Editing a nanobody against a phage tail protein

The target is a phage tail protein from Betaproteobacteria, or possibly one domain of it.

Target sequence: MSEPITLEKPIARGEQTIPAITLRKPDAGALRGIVLSDLLRMEAGAVADLLPRITEPPLLPHEVARMDAADLMACAVEISNFLLPRSLKPAG

Starting nanobody, numbered sequentially along the chain: DVQLQESGGGLVQAGGSLRLSCAASGSISDFYLLGWWRQAPGKEREFVARIFNSGPTELADSVKGRFTISIDSAENTLALQMNRLKPEDTAVYYCFAYSDSEYWGQGTQVTVSS

Structure prediction before any mutation:
Amino acid sequence: MSEPITLEKPIARGEQTIPAITLRKPDAGALRGIVLSDLLRMEAGAVADLLPRITEPPLLPHEVARMDAADLMACAVEISNFLLPRSLKPAG
Amino acid sequence: DVQLQESGGGLVQAGGSLRLSCAASGSISDFYLLGWWRQAPGKEREFVARIFNSGPTELADSVKGRFTISIDSAENTLALQMNRLKPEDTAVYYCFAYSDSEYWGQGTQVTVSS
Repeated sequence: MSEPITLEKPIARGEQTIPAITLRKPDAGALRGIVLSDLLRMEAGAVADLLPRITEPPLLPHEVARMDAADLMACAVEISNFLLPRSLKPAG
Repeated sequence: DVQLQESGGGLVQAGGSLRLSCAASGSISDFYLLGWWRQAPGKEREFVARIFNSGPTELADSVKGRFTISIDSAENTLALQMNRLKPEDTAVYYCFAYSDSEYWGQGTQVTVSS
């Protein structure tokens, strides 16, 4: 799991709000149907397709579609970190 | 085959500035991630800065506020602007790029005298 990502725009779910999420490292099953190079390039569609599968609490696709752009970018960076070789990670 | 070549290293007094450049033999836009690591004598290679081709950057805590990483698309180069240099910044600085493989430059020496 990632460190919690505090959302710039909390996600509304009825009368509840989701102010922060965490991401789990995807396994091969979670990545099914997603082009890995699109994730490394931070393609918004690929990131949006993956997020419902790896977020805690699990986000719905339409909730992801309404995410603030800065929040989506923060998720994309964390996803890229999950995919990078260990040799390139700062806290090696 | 990708080749990276660093330039801009040299000797500078503490408090000074240097700008390192890294030229790539292919289009820099083809990489997912580029950055800089450094190695001081007798020490392990350590992370300095990275930039994702999509825009986000990250710097090591020891250089935050002093160093800036950027991509110059027109010149097809990666740059590291180093300000307020300290003697502990003395090291060989290596450019790296990541796509299908990890690519590393030969390194450029930066020496900061007191």

Nothing here has been tested in an assay; every structure and every effect on binding is a model's prediction.

The first mutant carries Y32->F in the binder's CDR1, where the tyrosine rests against the target's S37, L40 and R41. The resulting complex is likely no different in strength from that of the starting design, which remains the incumbent. Phenylalanine meets the same residues. It keeps the ring and drops only the hydroxyl, so the hydroxyl appears to contribute little.

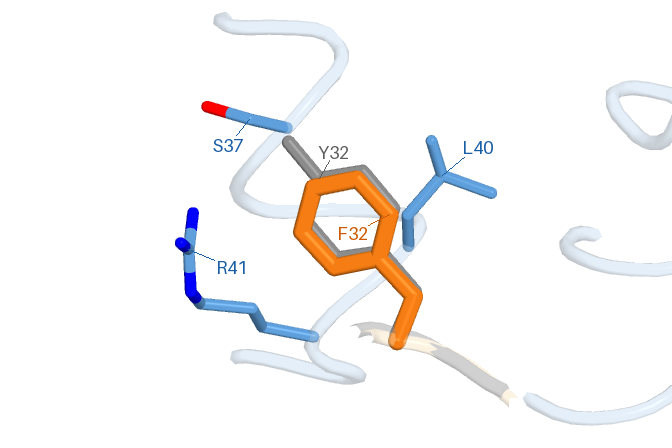
The binder's Y32->F edit beside target S37, L40 and R41, with the old side chain gray, the new one orange and the target's residues blue. Throughout, dashed lines are the polar contacts of just the one model drawn; the description keeps to bonds found in a majority of the models.

The next mutant combines F52->V in CDR2 with F96->N in CDR3. The binder's F52 lies against target M42 and S80, and its F96 against target L88. The pair is predicted to compromise affinity severely. The model cannot place this mutant reliably, so there are no new contacts to read. Both edits remove an aromatic ring from a hydrophobic neighbor, and either could be responsible.

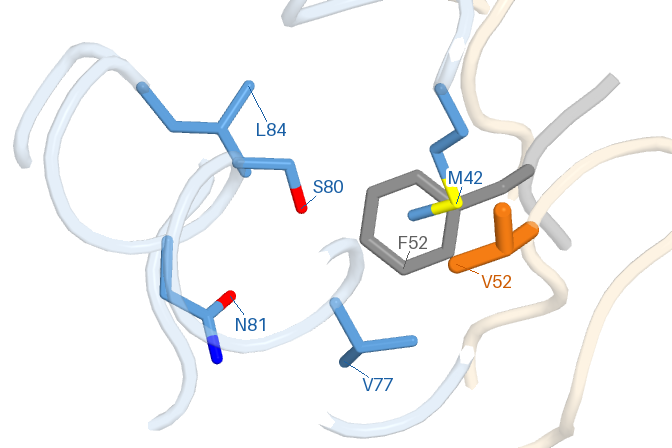
The binder's F52->V edit with target M42, V77, S80, N81 and L84.

Another mutant pairs S29->T with F96->H. The binder's S29, in CDR1, only grazes target R41, while F96 contacts target L88. After these edits, the binder is expected to show a loss in affinity relative to the incumbent. T29 still grazes R41, H96 still meets L88, and the binder's R50 gains a hydrogen bond to the L88 backbone. A smaller, more polar ring may be a poorer partner for leucine, though the threonine could share the blame.

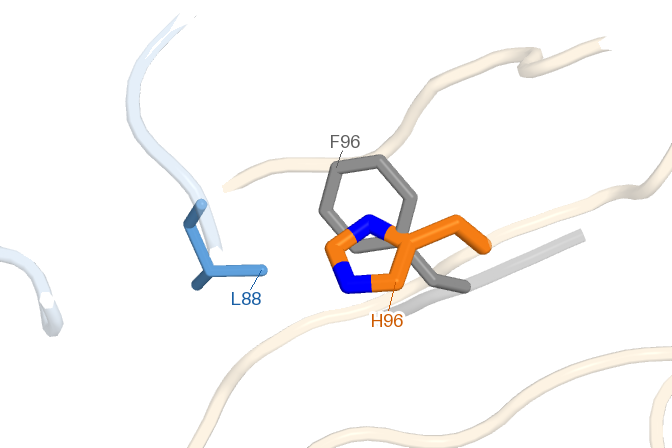
The binder's F96->H edit next to target L88.

Now F52->V is made alone, replacing the ring that lies against target M42 and S80. This complex is likely far looser than the incumbent's. Again no dependable binding mode emerges, so this edit suffices to undo the modelled interface even with the binder's F96 intact. Valine is hydrophobic, but probably too short to cover the surface that phenylalanine reaches.

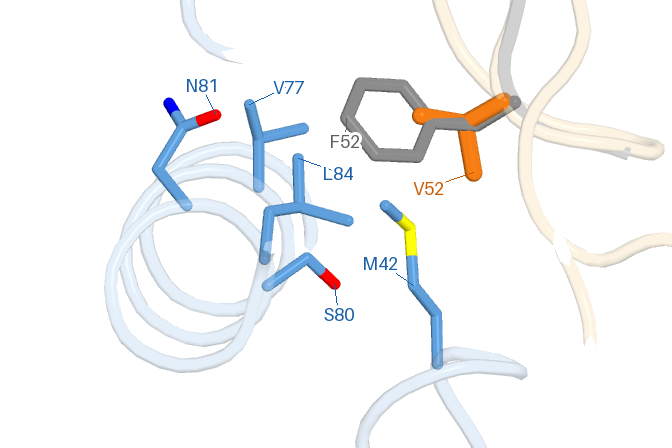
The binder's F52->V edit, laid onto the incumbent's pose, with target M42, V77, S80, N81 and L84.

The following mutant joins N53->A to F96->Y. The binder's N53, in CDR2, has no stable contact with the target, and F96 sits against target L88. Together the edits boost predicted affinity, and both carry forward in a new incumbent. A53 makes no stable contact either, and Y96 keeps L88. Tyrosine preserves the six-membered ring that seems to suit this leucine, but the contacts do not explain the gain or show which edit supplies it.

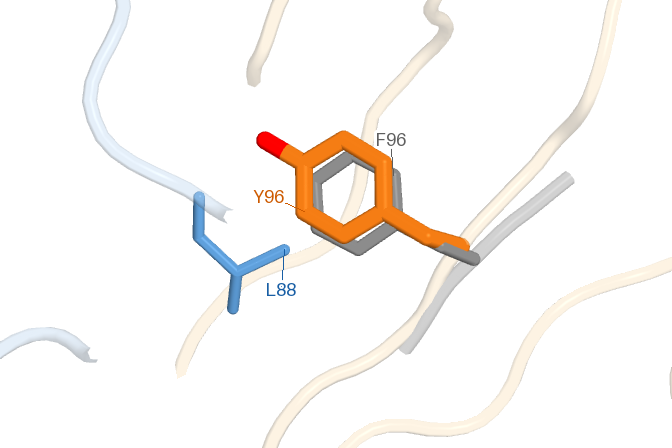
The binder's F96->Y edit next to target L88.

Y32->S and F52->Y come next. In the incumbent, Y32 contacts target L40 and R41, and F52 contacts target M42, V77 and S80. With both edits, the binder is expected to show a large loss in affinity. The model finds no convincing way to seat it on the target. Serine gives up the bulk of one ring while tyrosine adds a polar tip to the other, and this mutant cannot separate the two effects.

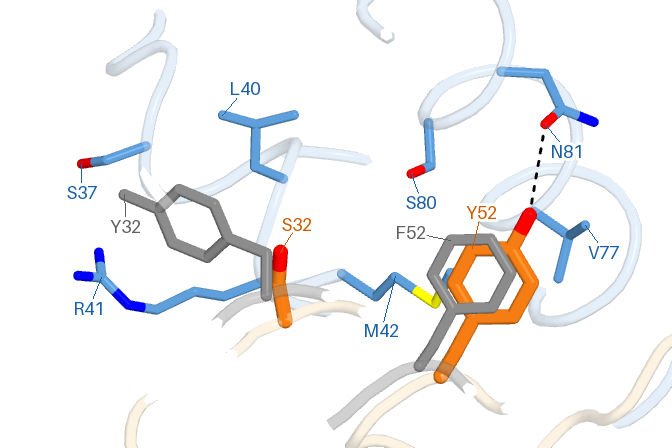
The binder's F52->Y and Y32->S edits with target S37, L40, R41, M42, V77, S80 and N81.

S54->A alters a CDR2 serine that touches target M42. The complex with this mutant is likely tighter than with the incumbent, and the edit is kept. A54 touches the same methionine. The serine had no hydrogen bond to the target, so removing its hydroxyl plausibly gives the greasy M42 side chain a better matched neighbor at little cost.

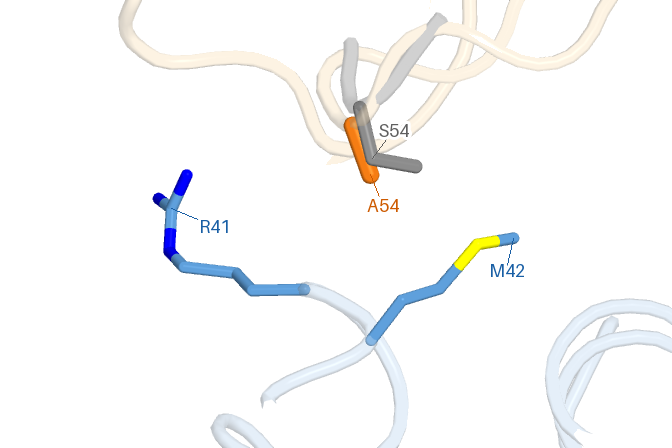
The binder's S54->A edit beside target R41 and M42.

The next mutant has Y32->S and Y96->R, replacing the tyrosine against target L40 and R41 and the one against target L88. These edits are predicted to compromise affinity heavily. S32 only brushes L40. R96 leaves L88 for target S87, hydrogen bonding to its side chain and backbone. The binder's L33 picks up L88 and its F52 trades target V77 for L84, while framework residues W37 and W104 lose target K89 and L88, respectively. The new hydrogen bonds apparently cannot repay the loss of the aromatic contacts.

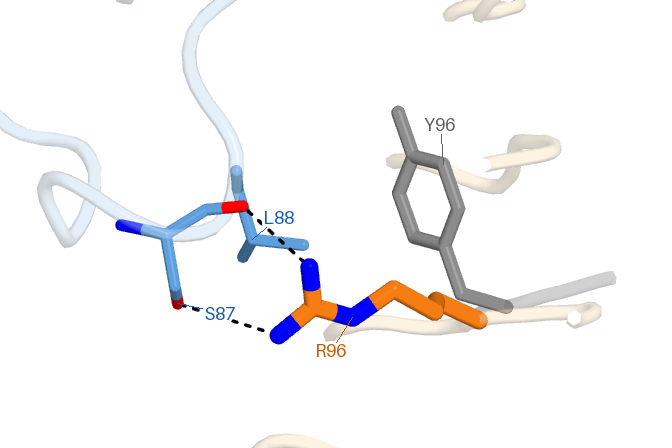
The binder's Y96->R edit with target S87 and L88.

D30->R reverses the charge of a CDR1 residue that makes only glancing contact with target R41. After this edit, the binder is expected to show parity in affinity with the incumbent, which stays. R30 forms a hydrogen bond to R41 through its own backbone, something that needs no particular side chain. Indifference to charge so close to an arginine suggests that this side chain contributes little.

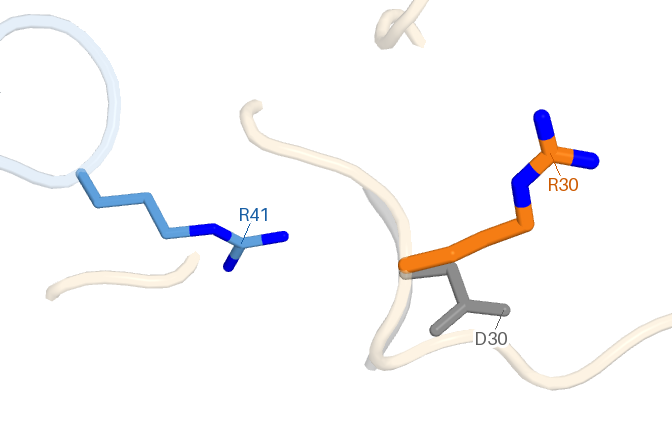
The binder's D30->R edit near target R41.

Y32->F returns, now with E102->M in CDR3. The binder's Y32 contacts target L40 and R41, while E102 lies against target P85 and L88 and hydrogen bonds to S87. This complex is likely looser than the incumbent's. F32 meets S37, L40 and R41, but M102 keeps only L88. The binder's F52 also gains target L84, and its W37 loses target K89. Since Y32->F was neutral earlier, methionine is the likelier cause, perhaps because its flexible chain fits this site poorly.

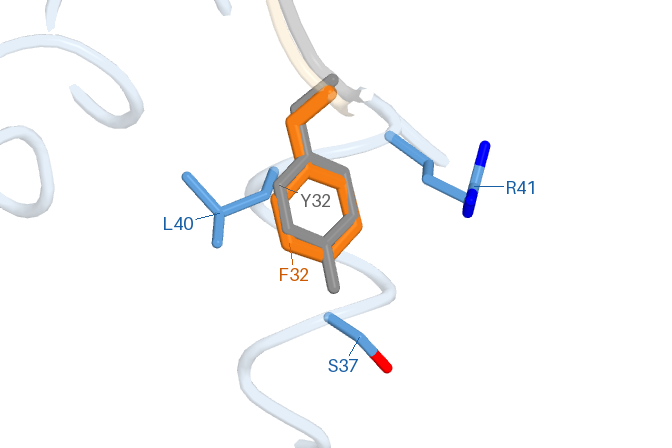
The binder's Y32->F edit beside target S37, L40 and R41.

Another mutant combines Y32->V, at the contact with target L40 and R41, and Y96->H, at the contact with target L88. The pair sharply compromises predicted affinity. V32 reaches only R41, while H96 stays against L88. The binder's W37 loses target K89, its E102 loses target P85, and its F52 shifts from target V77 to L84. Shrinking both side chains probably weakens two separate patches, and histidine at 96 has now appeared in two unfavorable mutants.

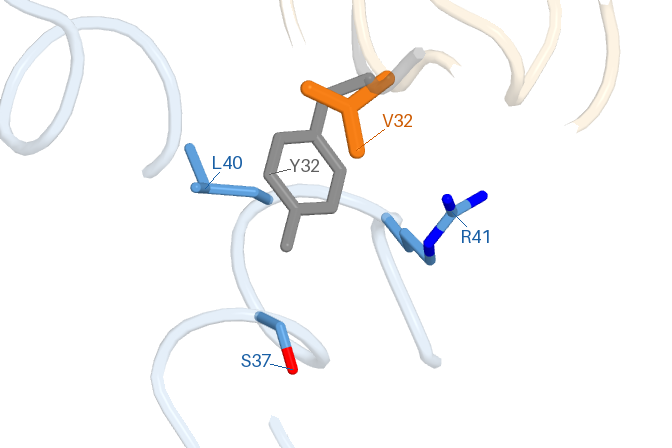
The binder's Y32->V edit beside target S37, L40 and R41.

D30->W and Y32->L both fall in CDR1, where D30 skims target R41 and Y32 rests on target L40 and R41. After these edits, the binder is expected to show a steep loss in affinity. W30 still only skims R41, and L32 keeps both of the tyrosine's partners, so the contacts do not account for the drop. Leucine may be a poor substitute for a flat ring, or the bulky tryptophan may disturb the loop.

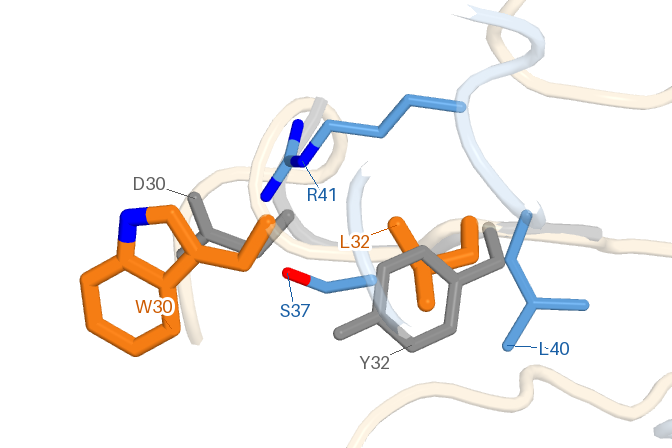
The binder's Y32->L and D30->W edits with target S37, L40 and R41.

Y98->E changes a CDR3 tyrosine that nestles against target L84, P85 and L88. The resulting complex is likely much looser than the incumbent's, and the model offers no trustworthy arrangement for it. Leucine and proline side chains give a carboxylate nothing to pair with, so glutamate probably loses the ring's broad contact while bringing a charge into a nonpolar site.

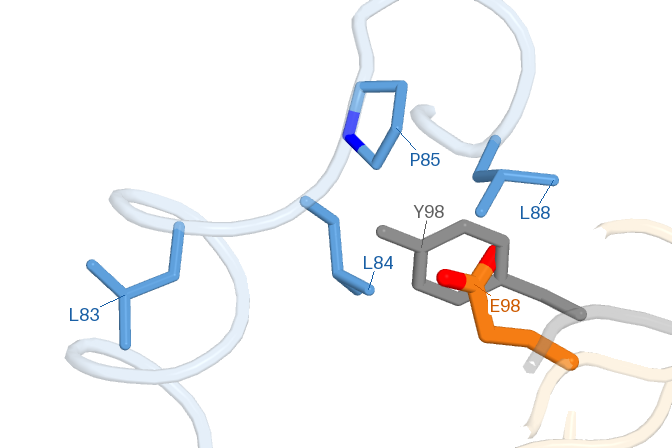
The binder's Y98->E edit with target L83, L84, P85 and L88.

The next mutant pairs D30->M with Y32->S, again replacing the residue at the fringe of target R41 and the ring against target L40 and R41. The edits are predicted to compromise affinity. M30 stays at the fringe, S32 contacts only L40, and the binder's F52 loses target V77. Position 30 tolerated arginine, so the missing ring is the more plausible cause. The drop is milder than in the other mutants with S32, both of which also changed a second aromatic residue.

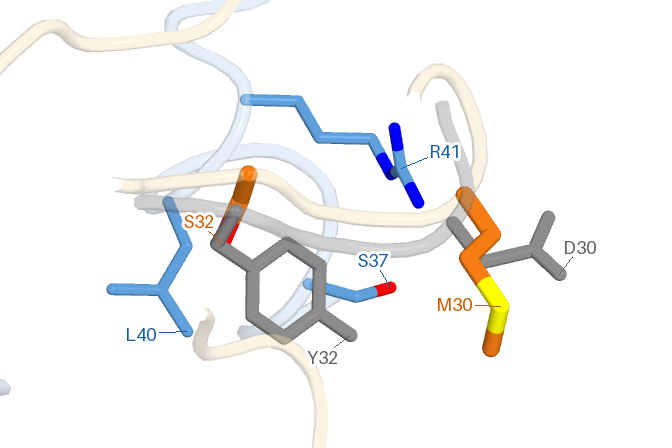
The binder's Y32->S and D30->M edits with target S37, L40 and R41.

Y98->M puts methionine in place of the ring against target L84, P85 and L88. After this edit, the binder is expected to show a major loss in affinity. As with glutamate, the model cannot settle on a placement. Methionine is uncharged and hydrophobic, so nonpolar character alone seems insufficient here. The site probably needs the breadth and rigidity of a ring.

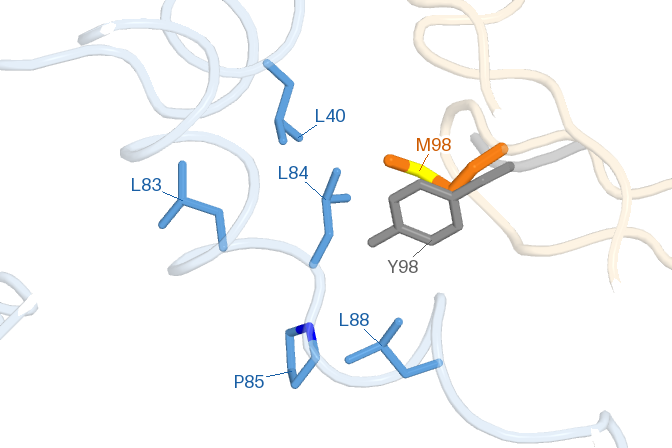
The binder's Y98->M edit with target L40, L83, L84, P85 and L88.

S29->G and Y32->H are tried together. The binder's S29 lightly brushes target R41, and Y32 contacts target L40 and R41. This complex is likely looser than the incumbent's. G29 has no lasting contact with the target, whereas H32 keeps both partners. Histidine's smaller, more polar ring may suit L40 less well, and glycine may make CDR1 floppier, but neither effect is isolated.

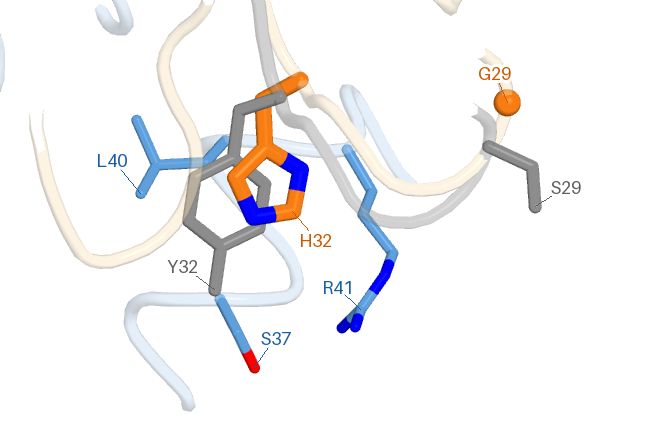
The binder's Y32->H and S29->G edits with target S37, L40 and R41.

Y98->F removes the hydroxyl from the tyrosine against target L84, P85 and L88. The edit is predicted to spare affinity, and the incumbent stays. F98 retains all these partners, although the binder's E102 slips away from P85. Set beside glutamate and methionine, this result points to the aromatic ring as the feature that matters at 98.

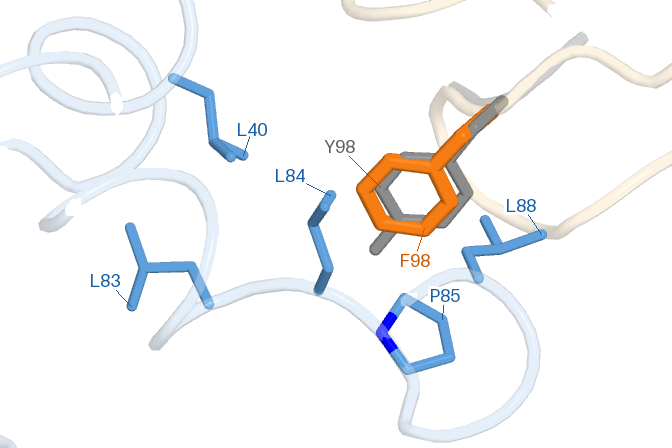
The binder's Y98->F edit with target L40, L83, L84, P85 and L88.

Another mutant carries E58->T and E102->I. The binder's E58, in CDR2, grazes target V77 and P90, while E102 contacts target P85 and L88 and hydrogen bonds to S87. After these edits, the binder is expected to show a gain in affinity, and it becomes the incumbent. T58 has no regular target contact, and the binder's F52 loses V77. I102 gives up the hydrogen bond but, unlike methionine, holds both P85 and L88. A compact, branched side chain may fit that nonpolar pair well, though removing the charge at 58 could also supply the gain.

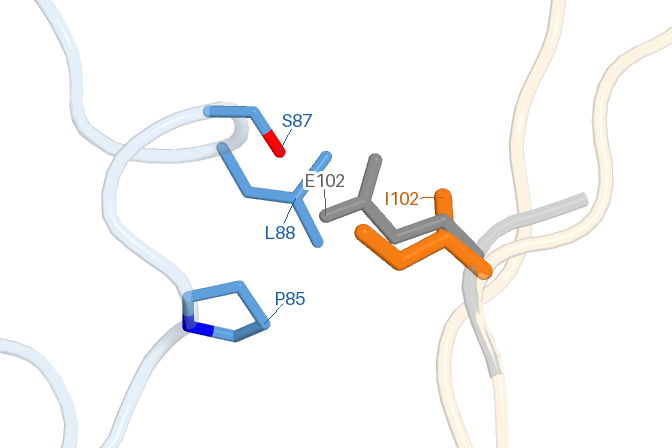
The binder's E102->I edit with target P85, S87 and L88.

F52->Y is now made alone, on the ring that contacts target M42 and S80. This complex is likely looser than the incumbent's, so the edit is not kept. Y52 retains those partners, adds target V77 and hydrogen bonds to target N81. Extra contacts need not mean a better fit: the hydroxyl may crowd the site, or cost more to strip of water than its bond returns.

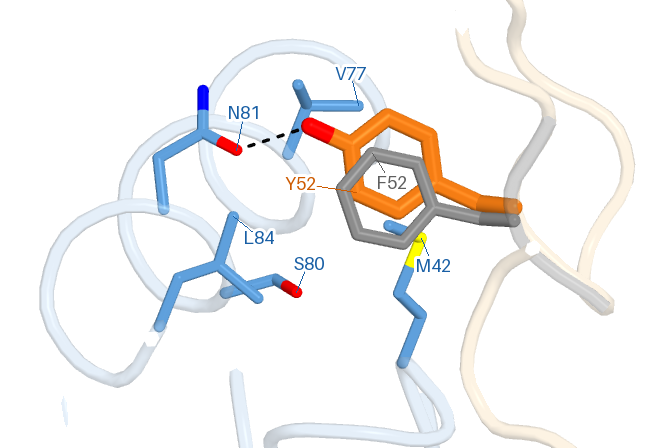
The binder's F52->Y edit with target M42, V77, S80, N81 and L84.

The best design overall carries N53->A, S54->A, E58->T, F96->Y and E102->I. It is predicted to bind far better than the starting nanobody, with moderate confidence in the modelled interface.

Final sequence: DVQLQESGGGLVQAGGSLRLSCAASGSISDFYLLGWWRQAPGKEREFVARIFAAGPTTLADSVKGRFTISIDSAENTLALQMNRLKPEDTAVYYCYAYSDSIYWGQGTQVTVSS

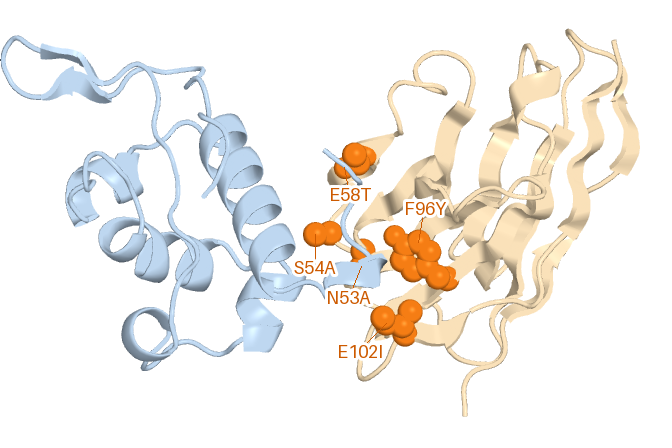
The whole final complex, with the target pale blue, the binder pale orange and the side chains that differ from the start as orange spheres.

Against this target, the predictions favor aromatic rings at a few anchor positions, with nonpolar residues around them. Binder position 98 wants tyrosine or phenylalanine against target L84, P85 and L88. Position 52 wants phenylalanine against target M42 and S80, where both valine and tyrosine fare worse. Position 32 accepts tyrosine or phenylalanine against target S37, L40 and R41, and position 96 does best with one of the same two rings against target L88. Every mutant with another residue at 32 or 96 has lower predicted affinity, although each also carries a second edit.

Around these anchors, the predictions favor alanine at binder position 54 beside target M42, and isoleucine at 102 beside target P85 and L88, the latter seen only together with T58. A53 likewise comes only with Y96. The binder's L33, W37, F47 and P56 supply further nonpolar contacts and its R50 hydrogen bonds to target N81, but none of these was varied. Position 30 appears indifferent to charge. The changes to avoid are shrinking an anchor ring, placing a charge against the target's L84, P85 and L88, and trading a close nonpolar fit for an extra hydrogen bond.